Client: Which surface of the target does this 88-residue minibinder cover? The target is a ribosomal protein eL8/eL30/eS12/Gadd45 domain-containing protein from an Acholeplasmataceae bacterium.

Target sequence: MNKGLQIIGLAYKAGKLVTGEDKVLRMLKQNKLCLVLVAKDASPKTIDKFDRKAYFYKTPINLDYTCDELSQSIGKPMIKILGLTDKGFFEALKRNLNGGAMHES

Starting binder: QSLAEVAEELAEILIYVKDEEYEEVRRKLLERIRSSPSYRRFFEKFLGITDDEAFFRKLEGLSVDEFFELLRRMVRRYYFEEAVKKSQ

Folding the sequences together gives this model.
């Protein structure tokens, strides 16, 4: 399993992830999220909605993983949207995500 | 103008742009990239192309959809990098 997905699973077990579109949107609006994860195979309408909201609330959004990958990482079916609440897990996760382009310089 | 200000302006465009506006917004942004050193540097940093001819050939060769996907990736990277700074 990818190191990023392993960290996501640990964050879930630690109670530091919120799941589901409505809850993630509510917490994003409350500025309680360090990161939004959206399945890259979510519908274009869903991706666009979360892109715009993440931009508006100045919160990073990541689309590295599919629904199946996210679901397997936390042991739940049909997971398309996750919100991370913990800066410590974000610190661990940042080395394993492609935030836009992965350039070393 | 700072790179942070450029990123915020691009994010604001992406928040409000409508599908029917995409071609006009692309045209205006290409003009701004040519006229603004800050915009030029921001796109150059992301693309890694320093030669002017190659740089604009790449940008102007993108379809409208590809151009906006590039913008989205650039803005996603910006907010990710800002969050990394705050976590340190």

Consultant: It covers a helical face bearing target D51, R52, Y55 and F56, the following stretch from K58 to L63, and a patch running from F90 to the loop around G100. Binder helix 1 meets the helical face, while helix 5 spans all three regions. Every structure, gain, loss and neutral effect here is computed rather than measured. Each design is compared with the template, meaning the best design so far.

Client: How does the design with Y to T at position 79 and V to F at position 84 bind?

Consultant: It is predicted to bind about as well as the template, which stays unchanged. In helix 5, T79 rests on target P60, where the tyrosine only grazes K58 and P60. F84 keeps valine's contact with target K94 and adds E91. The extra contact brings no net benefit.

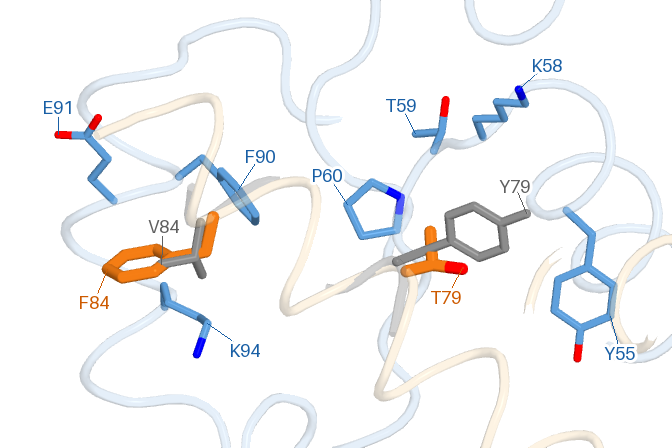
Y to T at position 79 and V to F at position 84, with old side chains gray, new ones orange and target residues, including P60, E91 and K94, blue. In every panel, a dashed line is a polar contact in that particular model; only those that persist from model to model count as bonds in the text.

Client: Are R to H at position 73 and R to K at position 76 harmful or helpful together?

Consultant: Very harmful, by prediction. Binder R73 has no steady partner, but R76 forms a salt bridge with target D51 and lies against I61 and L63. Lysine keeps the charge but may lack the reach. That is tentative, since the design cannot be placed reliably and both residues change together.

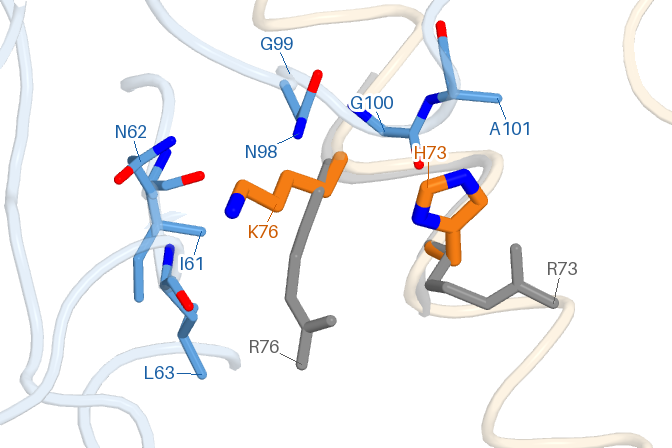
R to H at position 73 and R to K at position 76, overlaid on the template's pose near target I61, L63 and G100.

Client: Does F to Q at position 80 make a weaker binder?

Consultant: Yes, it is expected to be far weaker. From helix 5, F80 nestles among target P60, F90, K94, L97 and G99. The design has no dependable bound structure, but polar glutamine is plausibly a poor match for this largely hydrophobic pocket.

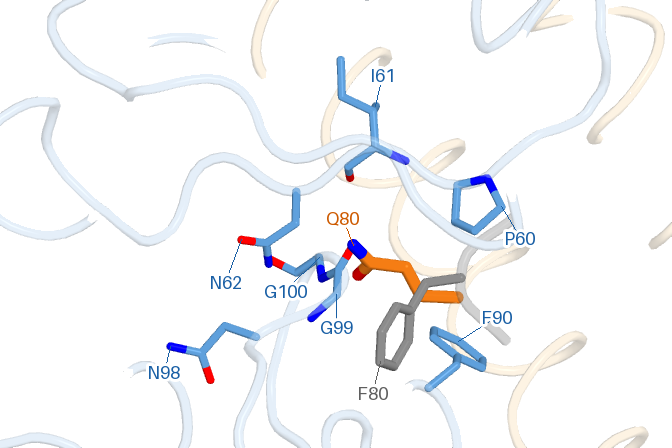
F to Q at position 80, overlaid on the template's pose near target P60, F90 and G99.

Client: Describe binding with R to D at position 72.

Consultant: It is modelled as much weaker, with no clear binding position. Binder R72, in helix 5, only brushes target D51 and Y55, so its contacts hardly explain the loss. Aspartate might be repelled by D51.

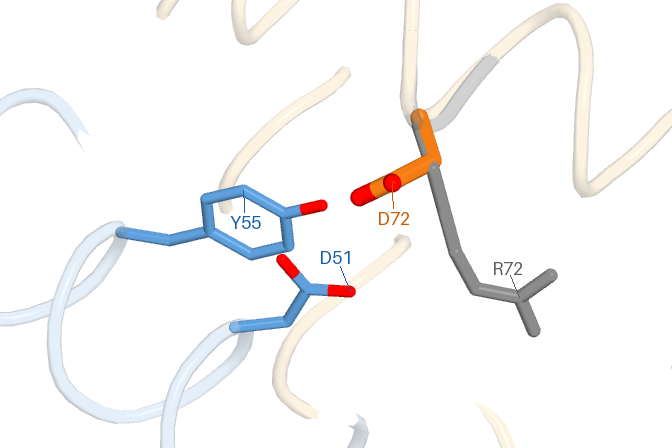
R to D at position 72, overlaid on the template's pose beside target D51 and Y55.

Client: Do R to K at position 76 and F to I at position 80 help or harm?

Consultant: They greatly harm predicted binding and leave the pose uncertain. They alter both the partner of target D51 and the ring beside target P60 and F90. Keeping a positive charge and a hydrophobic side chain is apparently not enough, though the blame cannot be divided.

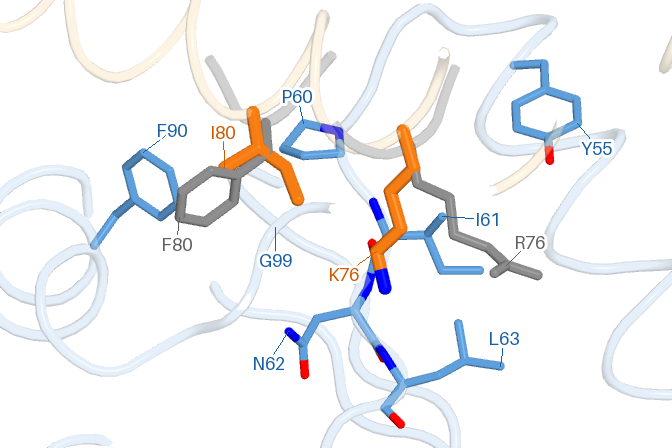
R to K at position 76 and F to I at position 80, overlaid on the template's pose near target P60, L63 and F90.

Client: Does F to E at position 80 weaken binding?

Consultant: Yes, severely in the predictions, and no reliable complex emerges. In the template's arrangement, a carboxylate would replace the ring beside target F90 and L97. Burying that charge is probably costly, even with target K94 nearby.

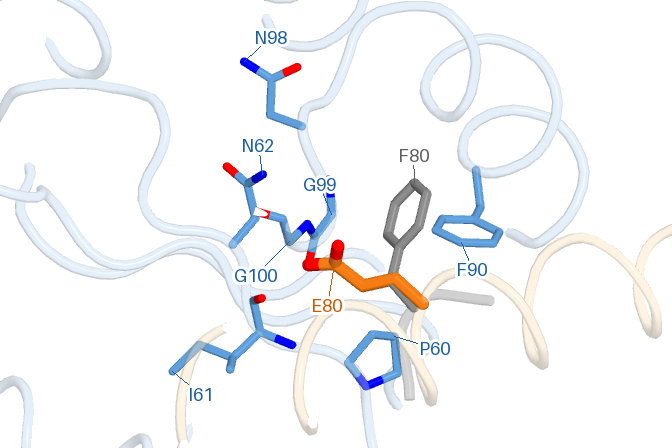
F to E at position 80, overlaid on the template's pose near target P60, I61 and F90.

Client: How does the design with F to H at position 80 and Q to H at position 88 compare?

Consultant: Its computed binding is far weaker, and its placement is unresolved. Binder Q88, at the chain's end, only skims target E91 and K94. The smaller, more polar ring at 80 is the likelier cause, although it is not isolated here.

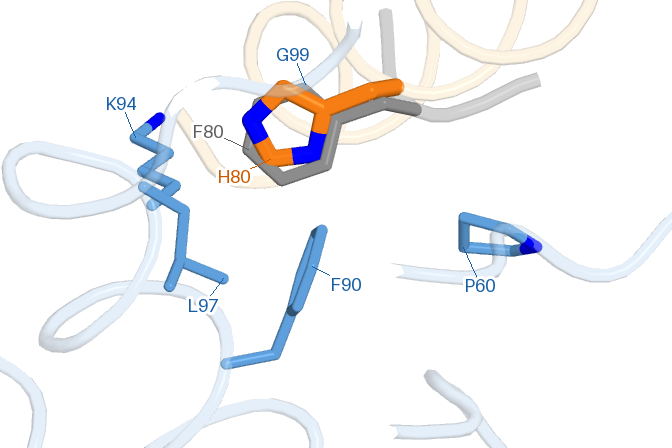
F to H at position 80, overlaid on the template's pose among target P60, F90, K94 and L97.

Client: Is R to V at position 72 harmful or helpful?

Consultant: Very harmful to the modelled complex, which has no trustworthy pose. Valine is uncharged, so repulsion from target D51 cannot explain both losses at 72. Arginine's positive charge or its greater preference for helices may matter, despite its faint contacts.

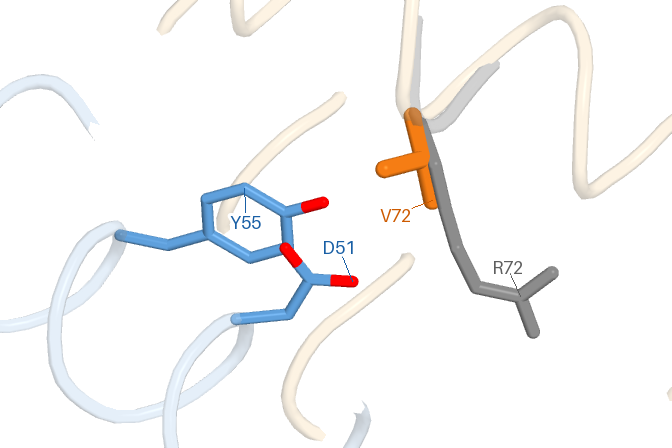
R to V at position 72, overlaid on the template's pose beside target D51 and Y55.

Client: Do R to I at position 77 and A to F at position 83 weaken the binder?

Consultant: Yes, predicted binding is weaker. I77 touches target G100 as the arginine does. Binder A83 fits against target P60 and F90, whereas F83 lies on K58, T59 and P60. Binder F80 loses P60 and F90, suggesting that the added ring crowds it. Binder R72 gains a salt bridge to target D48 and a backbone hydrogen bond with Y55, but approaches the like-charged R52.

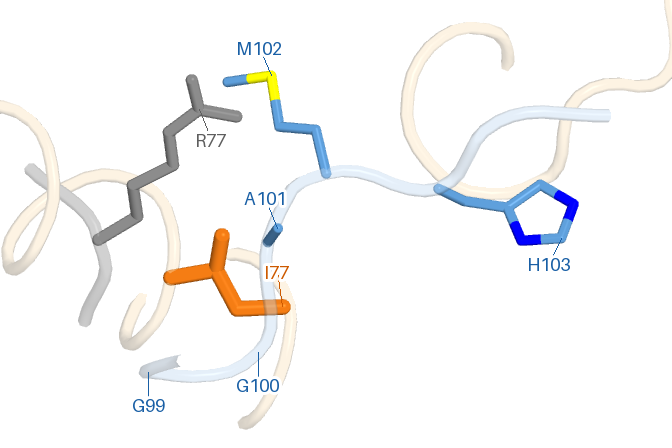
R to I at position 77, near target G99, G100 and A101.

Client: Describe binding with R to V at position 73 and Y to E at position 79.

Consultant: It is expected to be much weaker, with no settled arrangement on the target. Binder R73 has no lasting contact and Y79 only grazes target K58 and P60, so the contacts leave this loss unexplained.

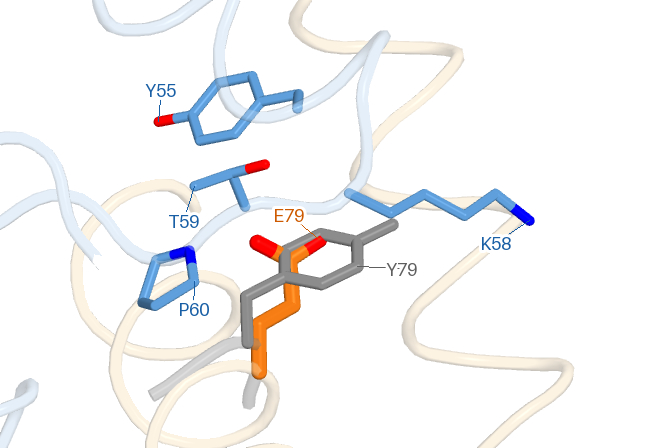
Y to E at position 79, overlaid on the template's pose near target Y55, K58 and P60.

Client: Are V to E at position 17 and F to Y at position 80 helpful or harmful?

Consultant: Strongly harmful, as computed, and the pose is doubtful. Binder V17, in a loop, makes a backbone hydrogen bond to target R52. Glutamate could disturb that loop, or tyrosine's hydroxyl could fit poorly in the pocket near target L97.

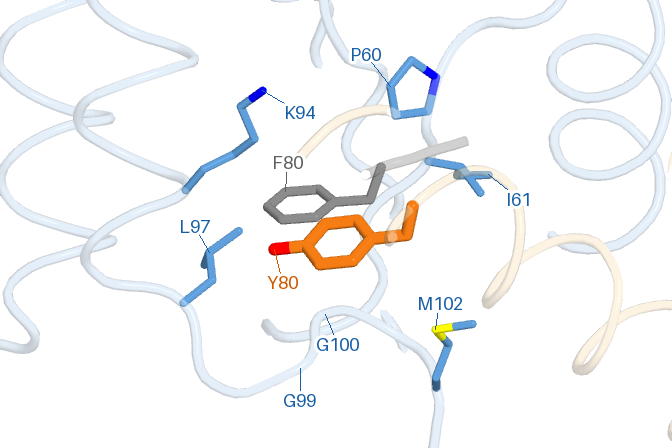
F to Y at position 80, near target P60, K94 and L97.

Client: Does V to M at position 75 make a weaker binder?

Consultant: No, a stronger one by prediction, and it becomes the template. Both residues sit in helix 5 against target Y55, but the longer, flexible methionine may fit the ring better. Binder S87 also gains packing against target E91.

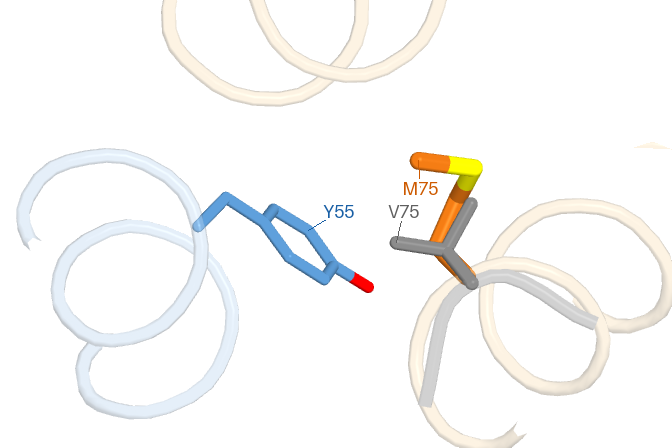
V to M at position 75, beside target Y55.

Client: How does the design with L to A at position 47 and F to M at position 68 bind?

Consultant: It is predicted to bind more tightly than the template, so both substitutions carry forward. Neither position 47 in helix 3 nor 68 in helix 5 steadily touches the target, before or after. Contacts do not explain the gain, though the binder's own helices may settle differently.

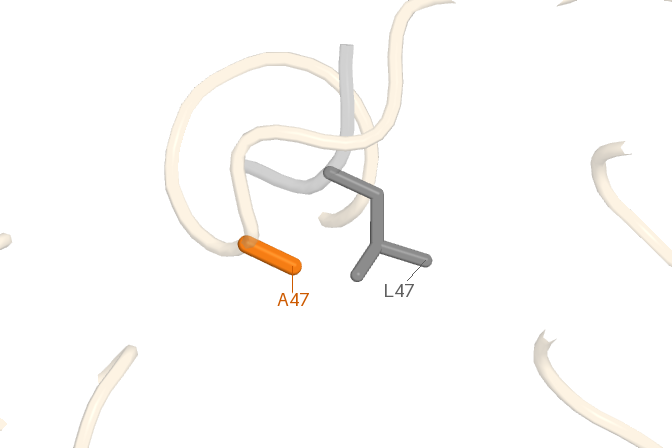
L to A at position 47, with no target residue close enough to be drawn.

Client: Do E to Y at position 69 and R to Y at position 73 help or harm?

Consultant: They do great harm to computed binding. In helix 5, Y69 brushes target H103 where glutamate has no steady partner, and Y73 lies on A101 where arginine skims M102. Binder R72 gains a salt bridge to target D48 but nears R52. That repulsion may contribute, yet the contacts do not readily explain so large a loss.

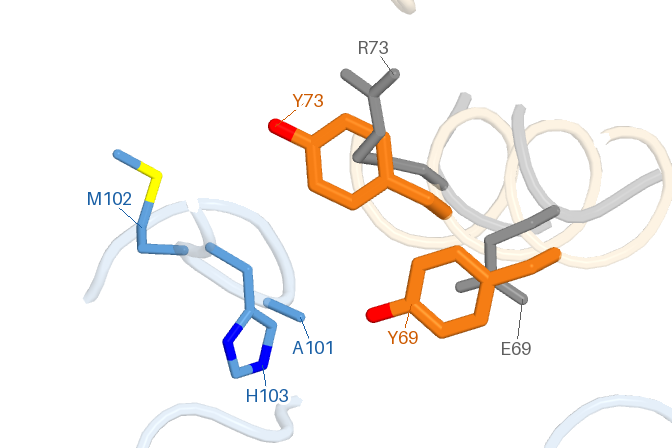
E to Y at position 69 and R to Y at position 73, near target A101, M102 and H103.

Client: Do Y to R at position 79 and F to W at position 80 weaken binding?

Consultant: Yes, it is modelled as weaker. In this template, Y79 rests on target Y55 and K58. R79 keeps those, adds T59 and P60, and hydrogen bonds to the Y55 backbone, while binder R72 pairs with target D48. W80 stays in the pocket but trades target P60 for L35. The larger ring may fit less well, though either substitution could be responsible.

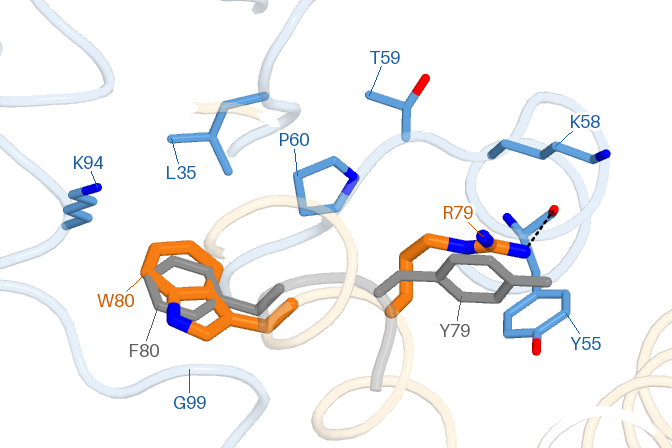
Y to R at position 79 and F to W at position 80, near target L35, Y55, P60 and K94.

Client: Describe binding with V to W at position 17 and R to Q at position 77.

Consultant: It is predicted to be far weaker. W17 retains the backbone hydrogen bond to target R52. Q77 meets target G100 and hydrogen bonds to its backbone, where this template's arginine only grazes G99 and A101. These contacts offer no clear reason for the drop.

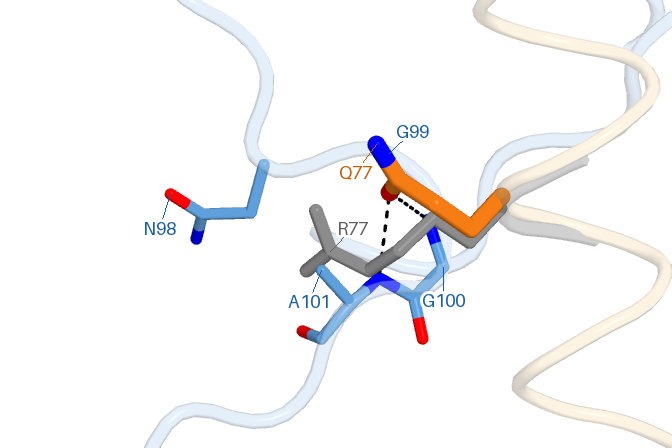
R to Q at position 77, near target G99, G100 and A101.

Client: Are R to I at position 76 and F to Q at position 80 harmful or helpful?

Consultant: Very harmful in the predictions, with no reliable placement. Isoleucine cannot form arginine's salt bridge to target D51, and glutamine removes the ring from the pocket. Since Q80 alone causes a large predicted loss in the starting binder, isoleucine's share is unknown.

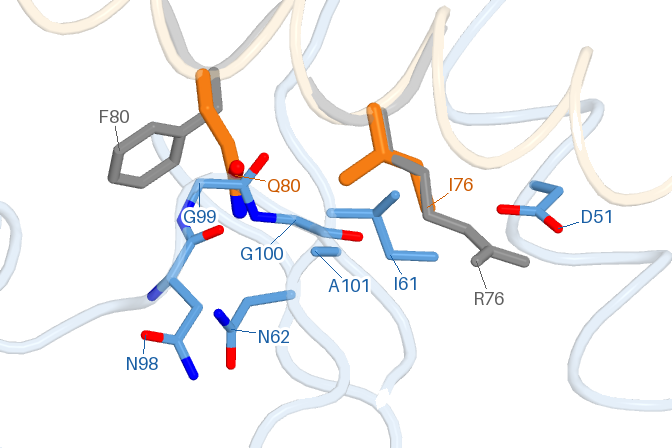
R to I at position 76 and F to Q at position 80, overlaid on the template's pose near target D51, I61 and G99.

Client: Do E to D at position 8 and Y to K at position 16 make a weaker binder?

Consultant: No, it is expected to be stronger, and it becomes the template. Both sit in helix 1. D8 keeps the salt bridge to target K58 with a shorter side chain, which may sacrifice less freedom on binding. K16 brushes target R52, as tyrosine does, but loses a light touch on F56. Neither substitution can be credited alone.

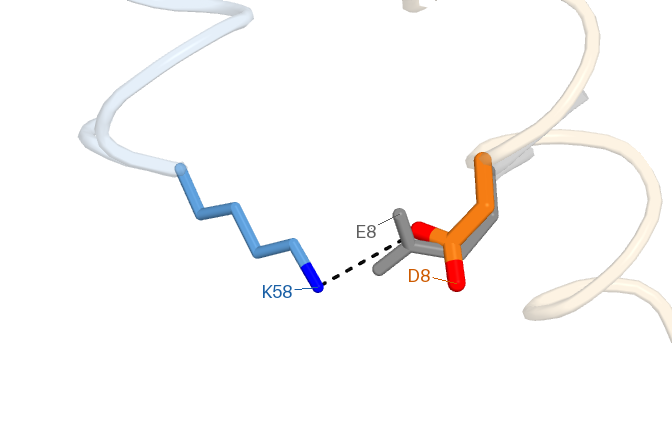
E to D at position 8, beside target K58.

Client: Which design is best overall?

Consultant: That one, which is predicted to bind far better than the start and has a confidently modelled interface. It carries E to D at position 8, Y to K at 16, L to A at 47, F to M at 68 and V to M at 75.

Final sequence: QSLAEVADELAEILIKVKDEEYEEVRRKLLERIRSSPSYRRFFEKFAGITDDEAFFRKLEGLSVDEFMELLRRMMRRYYFEEAVKKSQ

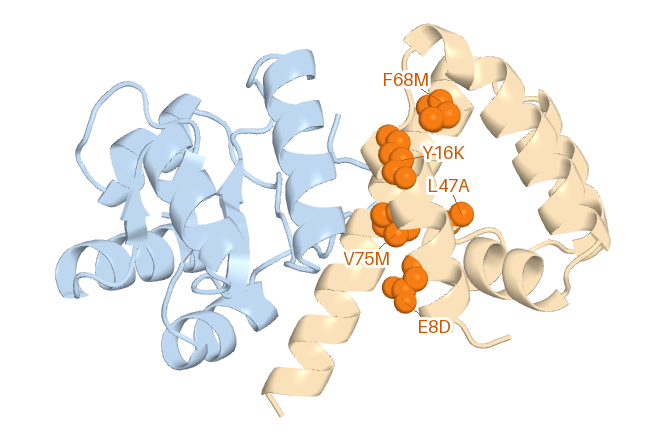
The final complex, with the target pale blue, the binder pale orange and side chains that differ from the start as orange spheres.

Client: What does this target want from a binder?

Consultant: The predictions favor phenylalanine at binder position 80, in the pocket of target P60, F90, K94, L97 and G99. They also favor arginine at 76 to pair with target D51, arginine at 72 despite its sparse contacts, and methionine at 75 against target Y55. Further along helix 5, Y79 covers target Y55 and K58, compact A83 and V84 meet F90, and S87 hydrogen bonds to E91 and K94.

In and just after helix 1, the favored design places hydrophobic L14 and I15 on target Y55, makes backbone hydrogen bonds from 14, 15 and 17 to target R52, and offers an acidic residue at 8 to target K58.

The predictions argue against polar or charged replacements at 80 and against losing R72. Other rings at 80, bulk at 83 and replacements at 73, 76 or 77 also look risky, though they appear only in paired substitutions. Added contacts with the target's loop around G100 are no assurance of better predicted binding.